Researcher: The target is a MaoC family dehydratase from Sphingomonas: MAGRFYDQWKVGDRLVHDIRRTVTETDNLLFSTMTHNPQPLHLDAEAARASEFGQILVNGTFTFALMVGLSVGDTTLGTLVANLGYDKLIHPQPVFLGDTLRAETEVVELRDSRSRPDAGIVTFRHQLFNQRDAVVCDCLRAALLRRTGS

The starting binder is a nanobody: QVQLVESGGGLAQAGGSLRLSCAASGRTDGIFEMAWFRQPPGKEREFVAAGLWGSGSTYYADSVKGRFTISRDNAKNTVYLQMNSLKPEDTAVYYCAAEVIAPSEDLEFDMYWGQGTQVTVSS

Predicted complex (target, then binder):
């Protein structure tokens, strides 16, 4: 178990997650088709070459899912009761095939659960960076986490 | 806004059973957890049971574990507390509570309470 319990977090805590992921054609193709996103920008190299991007644009919902997933192992693994919501999801810069992505997470707010004594709500800020340290995805996420001893 | 209305309280004999209901109405789409609390005569309000709205995750106070069960009927927006093997020390006003995440630009969390229903357990 690598996650932290609610009472082990402090506002301002920041984690640099160890795992990086290079985005492959298979990642983008599978995610886009599995989720029924038919955008030629993601799936048609000729259309993408003609676009403002000049190449296949990685599906932004994939990069969002990856960002959260890269954070799980050392934040909420084994301590999560539920994800409560996401807010302010933005894609400041595009992601292309071959980009190598890493995530960082900051605790921006802590709030005791008023409905159950064994948990609290952590508001995380998740950020995803490419190999040039540009932010490519950013969101807030509220998670209900267990306390120690629960 | 969320309104909670408890029902099903009353008199029971020790060893008996009661089933409390809590009907939720209003803006219920943000509820993530429902809970039961109780206030015994002359004592502070204390936690009894909680259930995560979208899943089967539940949590119980030690004093009621194995005797009380929280459950839900999604079609009716109703949460239940099945109270079995009742004891005189279970005598209290029972309150339903809901914790809610508001659908807004900022993540906000609110707590709503019902009016309470009396449970009296005689020996």
């Amino acid at each position: 178990m690598a996650g932290r319990f609610y009472d082990q977090w402090k506002v301002g805590d920041r984690l640099v997650h160890d795992i990086r992921r290079t985005v492959t054609e298979t990642d983008n193709l599978l995610f886009s088709t599995m989720t029924h996103n038919p955008q030629p920008l993601h799936l048609d190299a000729e259309a993408a070459r003609a676009s403002e991007f000049g190449q296949i644009l990685v599906n932004g919902t994939f990069t969002f899912a990856l960002m959260v997933g890269l954070s799980v192992g050392d934040t909420t693994l084994g301590t999560l009761v539920a994800n409560l919501g996401y807010d302010k999801l933005i894609h400041p810069q595009p992601v292309f095939l071959g980009d190598t992505l890493r995530a960082e997470t900051e605790v921006v707010e802590l709030r005791d659960s008023r409905s159950r004594p064994d948990a609290g709500i952590v508001t995380f800020r998740h950020q995803l960076f490419n190999q040039r340290d540009a932010v490519v995805c950013d969101c807030l996420r509220a998670a209900l986490l267990r306390r120690t001893g629960s | 806004q969320v309104q909670l209305v408890e029902s099903g309280g009353g008199l029971a004999q020790a060893g008996g059973s009661l089933r409390l209901s809590c009907a939720a109405s209003g803006r219920t789409d943000g509820i993530f957890e429902m809970a039961w609390f109780r206030q015994p005569p002359g004592k502070e309000r204390e936690f009894v049971a909680a259930g995560l709205w979208g899943s089967g995750s539940t949590y119980y106070a030690d004093s009621v574990k194995g005797r009380f069960t929280i459950s839900r009927d999604n079609a009716k927006n109703t949460v239940y507390l099945q109270m079995n093997s009742l004891k005189p020390e279970d005598t209290a006003v029972y309150y339903c509570a809901a914790e809610v995440i508001a659908p807004s630009e900022d993540l906000e969390f609110d707590m709503y309470w019902g009016q309470g229903t009396q449970v009296t357990v005689s020996s």

Where do they meet?

Modeller: The nanobody covers target strands carrying Val81, Leu84, Asp87 and Ala142, and the target loop from Ser113 to Asp118. Numbering is sequential along each chain, with no antibody scheme. Every structure and outcome here is a computed prediction, and none comes from an experiment.

Researcher: Call the best design so far the template. What does p.Ala50Tyr/p.Glu99Thr/p.Met111Asn do to it?

Modeller: Computed binding goes down, so the template stays. The variant cannot be placed reliably. In the template, CDR3's Glu99 hydrogen-bonds to target Ser113, Arg114 and Ser115, Met111 rests against that loop, and CDR2's Ala50 grazes it. Disturbing this network is a plausible cost, though no mutation is isolated.

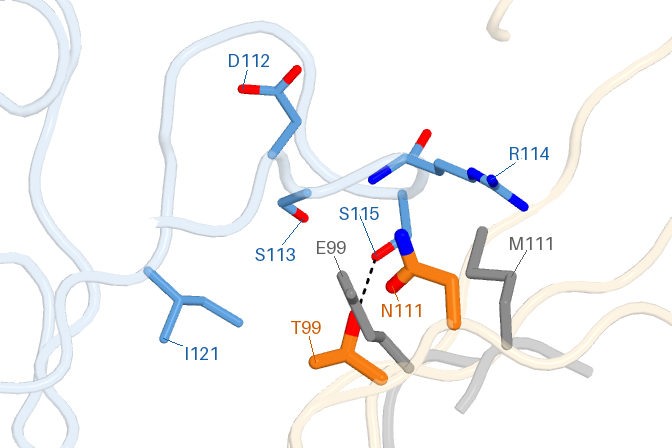
Mutations p.Glu99Thr/p.Met111Asn near target Ser113, Arg114 and Ser115, with old side chains gray, new ones orange and target residues blue. Here and below, any dashes link polar atoms that lie close in one sampled model; only those that persist from model to model count as bonds in the text.

Researcher: What about p.Ser57Asp, in CDR2?

Modeller: Computed binding goes up, and the mutation is kept. The serine only brushes target Val81 and Arg116, whereas aspartate forms a salt bridge with Arg116. Pairing with that positive charge probably explains the gain.

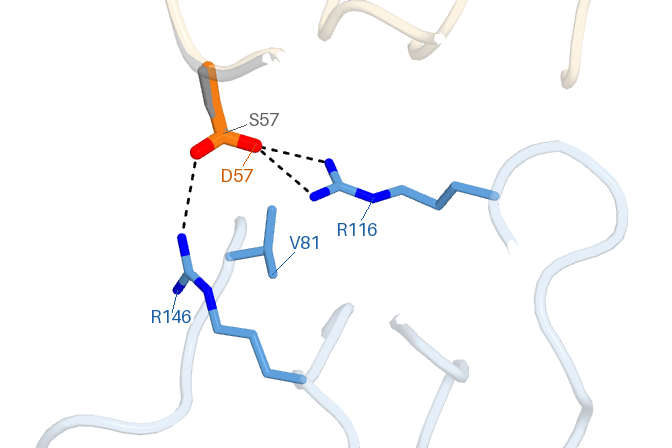
Mutation p.Ser57Asp with target Val81, Arg116 and Arg146.

Researcher: And p.Asp106Gly, in CDR3?

Modeller: This step sends computed binding up and joins the template. The aspartate pairs with target Lys88 but sits near the negative Asp87. Glycine gives up both the attraction and the repulsion, apparently a favorable trade in this version of CDR3.

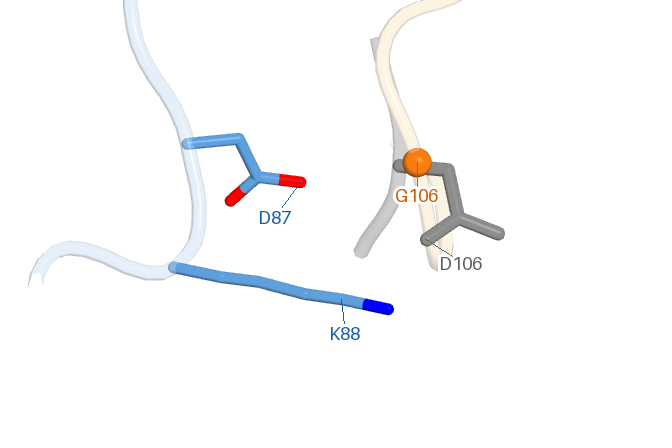
Mutation p.Asp106Gly beside target Asp87 and Lys88.

Researcher: How does p.Glu33Asn/p.Ser104Gly/p.Met111Leu fare?

Modeller: Computed binding goes up, and all three carry forward. In CDR1, Asn33 trades a salt bridge with target Arg116 for a hydrogen bond to Ser115, while still lying against the arginine. In CDR3, Leu111 keeps contact with target Arg114 but leaves Ser115, and position 104 has no lasting partner either way. Binder Ala50 and Glu99 gain packing against target Arg116 and Ser113, respectively, suggesting a closer fit around the loop.

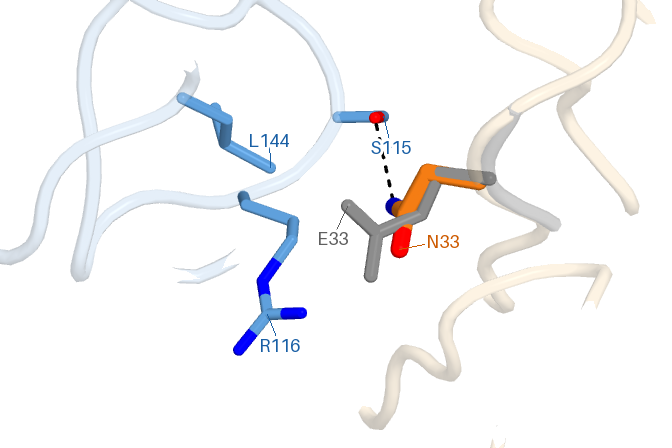
Mutation p.Glu33Asn with target Ser115 and Arg116.

Researcher: What comes of p.Leu107Phe/p.Phe109Tyr, both in CDR3?

Modeller: The pair takes computed binding up and is retained. Binder Phe107 keeps leucine's contacts with target Gly85, Asp87, Arg141 and Ala142, and adds Tyr86, Thr123 and Leu140. A broad ring plausibly suits the space above the small glycine and alanine. Binder Tyr109 stays against target Arg111 and Ile121, but loses Leu84, Ala142 and its backbone hydrogen bonds. The ring at 107 looks helpful, but the two effects are not separated.

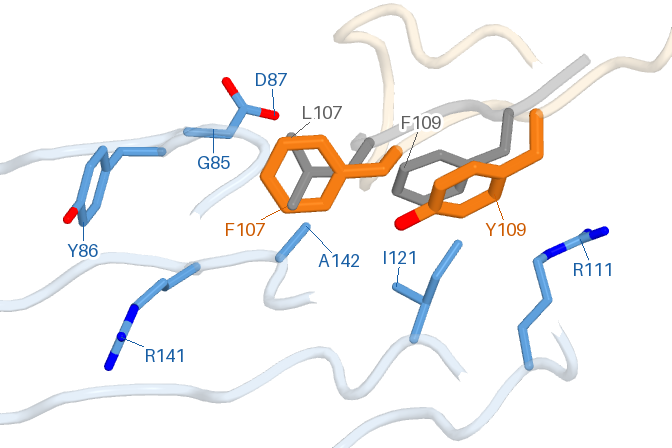
Mutations p.Leu107Phe/p.Phe109Tyr with target Gly85, Tyr86, Arg111, Ile121 and Ala142.

Researcher: And p.Glu105Gln, in the same loop?

Modeller: Computed binding holds about level, and the template stands. Neutral glutamine loses the salt bridge to target Lys88, which suggests that this pairing contributes little, as is common for charges exposed to water.

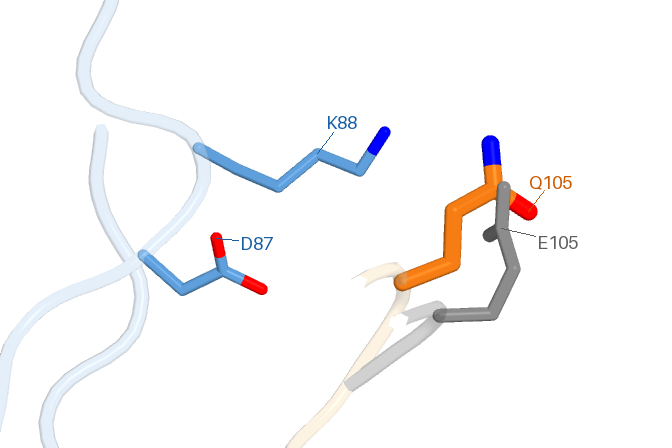
Mutation p.Glu105Gln near target Asp87 and Lys88.

Researcher: What happens with p.Leu52Tyr/p.Asp57Glu/p.Glu105Asp?

Modeller: Computed binding goes down, and none is kept. The template's Asp57 now bridges target Arg116 and Arg146, while the longer glutamate pairs only with Arg146. Binder Ala50 also loses contact with Arg116. CDR2's Tyr52 adds target Ala82, and binder Asp105 still pairs with target Lys88. The looser hold on Arg116 may be the cost.

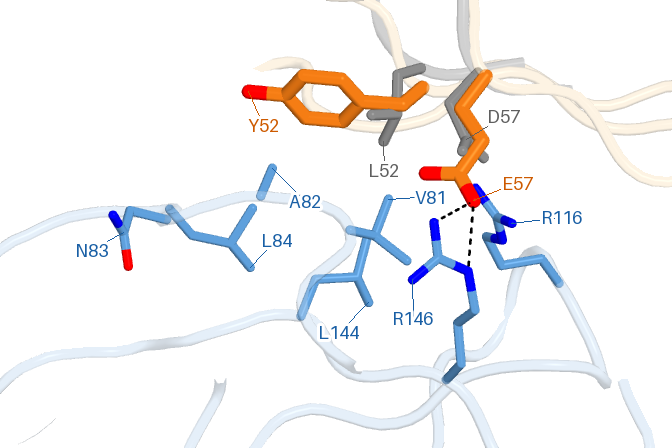
Mutations p.Leu52Tyr/p.Asp57Glu with target Val81, Ala82, Arg116 and Arg146.

Researcher: And p.Phe107Ser alone?

Modeller: Computed binding goes down sharply, so Phe107 stays. Serine loses the whole patch that the ring covers and merely skims target Glu109 and Arg111. This single mutation shows that the position matters, most likely because a small polar group cannot replace so much buried surface.

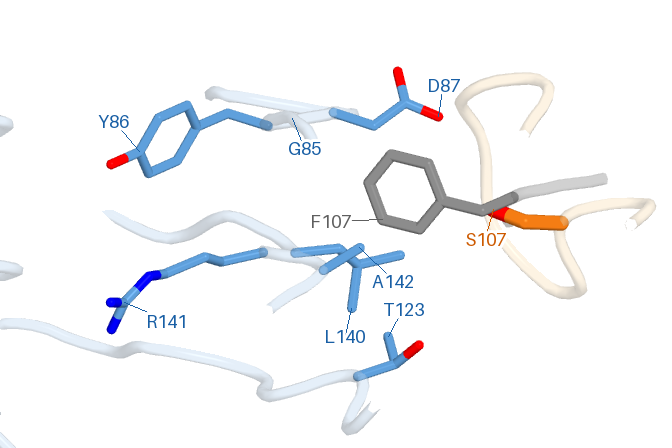
Mutation p.Phe107Ser with target Gly85, Tyr86, Thr123, Leu140 and Ala142.

Researcher: How about p.Leu52Phe/p.Glu99Pro/p.Tyr109Trp?

Modeller: Computed binding goes far down, leaving the template unchanged. No dependable pose emerges to show new contacts. Proline cannot supply the side-chain hydrogen bonds of binder Glu99, and larger rings might crowd target Val81, Arg111 or Ile121. Any of these could contribute.

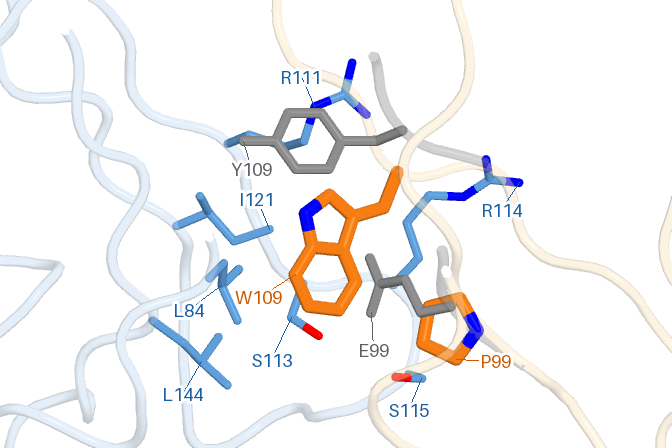
Mutations p.Glu99Pro/p.Tyr109Trp, overlaid on the template's pose, with target Arg111, Ser113, Ser115 and Ile121.

Researcher: What does p.Glu99Arg/p.Gly104Ala/p.Tyr109Gly give?

Modeller: It drives computed binding steeply down and is discarded. The variant's placement is uncertain, but arginine at 99 would bring positive charge toward target Arg114, and glycine at 109 removes the ring lying on target Arg111 and Ile121. The template's Gly104 has only glancing contact with target Asp87 and Lys88.

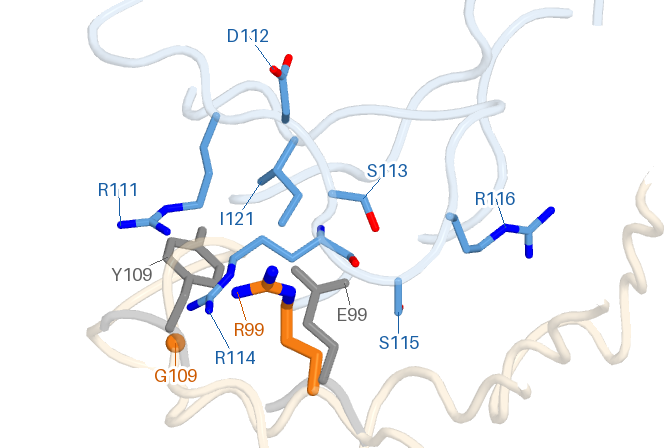
Mutations p.Glu99Arg/p.Tyr109Gly, overlaid on the template's pose, with target Arg111, Arg114, Ser115 and Ile121.

Researcher: And p.Phe32Val/p.Asn33Arg/p.Tyr109Asp?

Modeller: Again computed binding goes down a long way, and the template remains. Without a trustworthy pose, I can only infer why. Valine shrinks CDR1's cover over target Leu84, Ile121 and Leu144. Arginine replaces a partner of target Ser115 with positive charge near Arg116, and aspartate puts a charge where a ring meets the target's nonpolar Ile121.

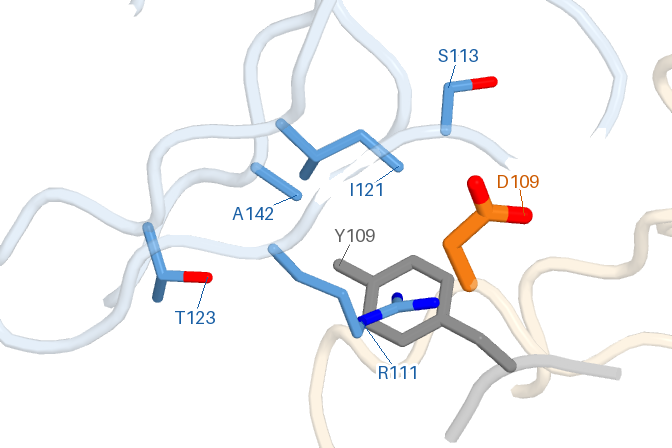
Mutation p.Tyr109Asp with target Arg111 and Ile121.

Researcher: What about the reversal, p.Gly106Asp?

Modeller: Computed binding is essentially unchanged, so Gly106 stays. The salt bridge to target Lys88 returns, along with the like charge near Asp87. Binder Glu105 gains a backbone hydrogen bond to Lys88, while binder Phe32 loses target Ile121. Glycine's earlier advantage seems to depend on its surroundings, which have since changed.

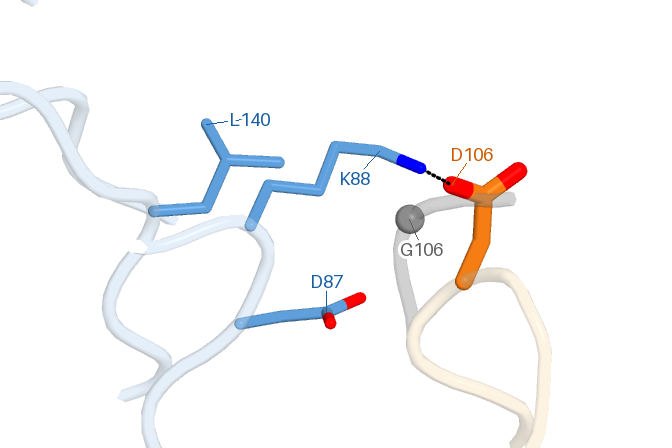
Mutation p.Gly106Asp with target Asp87, Lys88 and Leu140.

Researcher: How does p.Gly54Asp/p.Pro103Ile/p.Glu105Gly compare?

Modeller: Computed binding goes up, making this the template. In CDR3, Ile103 settles against target Gly85 and Asp87, where proline has no stable contact. Binder Gly105 exchanges the salt bridge with target Lys88 for a backbone hydrogen bond to Asp87. In CDR2, Asp54 finds no steady partner, while Asp57 gains a backbone hydrogen bond to target Arg116 and leaves Val81. The added packing and backbone bonds probably help together.

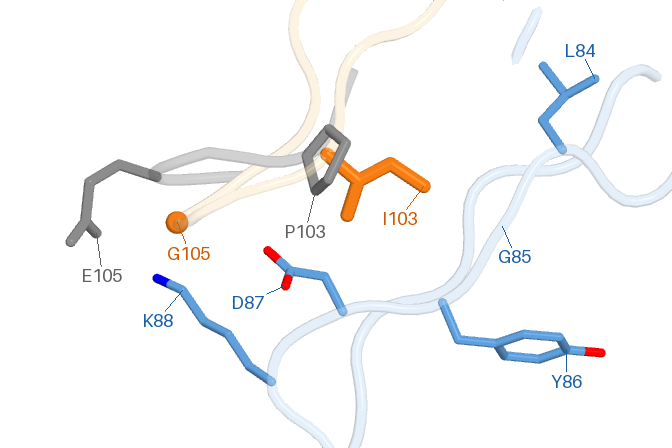
Mutations p.Pro103Ile/p.Glu105Gly with target Gly85, Asp87 and Lys88.

Researcher: And p.Leu52Tyr/p.Gly106Leu/p.Leu111Phe?

Modeller: This step brings computed binding down heavily and is dropped. Binder Tyr52 adds target Leu144, and binder Phe111 adds target Ser115. However, backbone hydrogen bonds disappear between binder position 106 and target Asp87, and between binder Asp57 and target Arg116. Framework Phe37 also loses target Ser115. The extra bulk may keep the binder from seating closely.

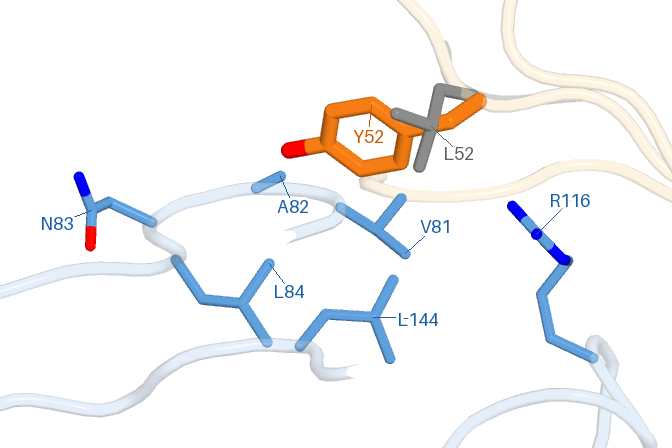
Mutation p.Leu52Tyr with target Val81, Ala82 and Leu144.

Researcher: What about p.Gly56Pro/p.Ile101Val/p.Glu108Lys?

Modeller: Computed binding stays about the same, and the template is kept. Positions 56 in CDR2 and 108 in CDR3 have no persistent target contact before or after. The shorter binder Val101 draws back from target Leu84, and binder Asp57 loses its backbone bond to target Arg116, so neither contact appears decisive.

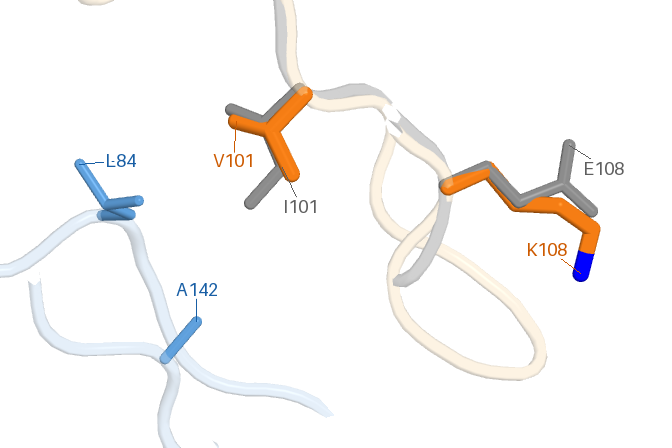
Mutations p.Ile101Val/p.Glu108Lys with target Leu84 and Ala142.

Researcher: Which design comes out best overall?

Modeller: The current template, with computed binding far above the start: QVQLVESGGGLAQAGGSLRLSCAASGRTDGIFNMAWFRQPPGKEREFVAAGLWDSGDTYYADSVKGRFTISRDNAKNTVYLQMNSLKPEDTAVYYCAAEVIAIGGGFEYDLYWGQGTQVTVSS

It carries p.Glu33Asn/p.Gly54Asp/p.Ser57Asp/p.Pro103Ile/p.Ser104Gly/p.Glu105Gly/p.Asp106Gly/p.Leu107Phe/p.Phe109Tyr/p.Met111Leu, and its interface is predicted with confidence.

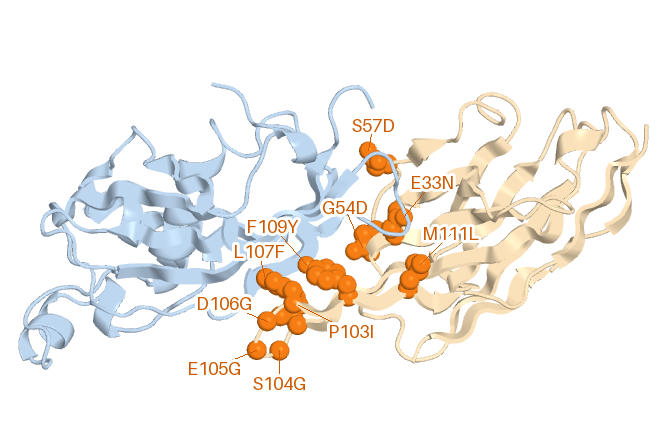
The whole final complex, with the target pale blue, the binder pale orange and side chains that differ from the start as orange spheres.

Researcher: What does this target want from a binder?

Modeller: On the strands, the predictions favor nonpolar cover. The best-supported piece is binder Phe107 over target Gly85 and Ala142, accompanied by the binder's Ile103 and its rings at 32 and 109. Beside target Asp87, they favor glycines at binder 105 and 106 that make backbone hydrogen bonds, while salt bridges to target Lys88 seem dispensable.

At the target loop, they favor well-placed polar groups: binder Asp57 pairing with target Arg116 and nearby Arg146, binder Glu99 bonding to target Ser113 through Ser115, and binder Asn33 meeting Ser115.

They disfavor a small polar residue at binder 107. Replacing Glu99, lengthening Asp57, removing the ring at 109, or enlarging 52, 106 and 111 together also looks unfavorable, though those warnings rest on combined mutations.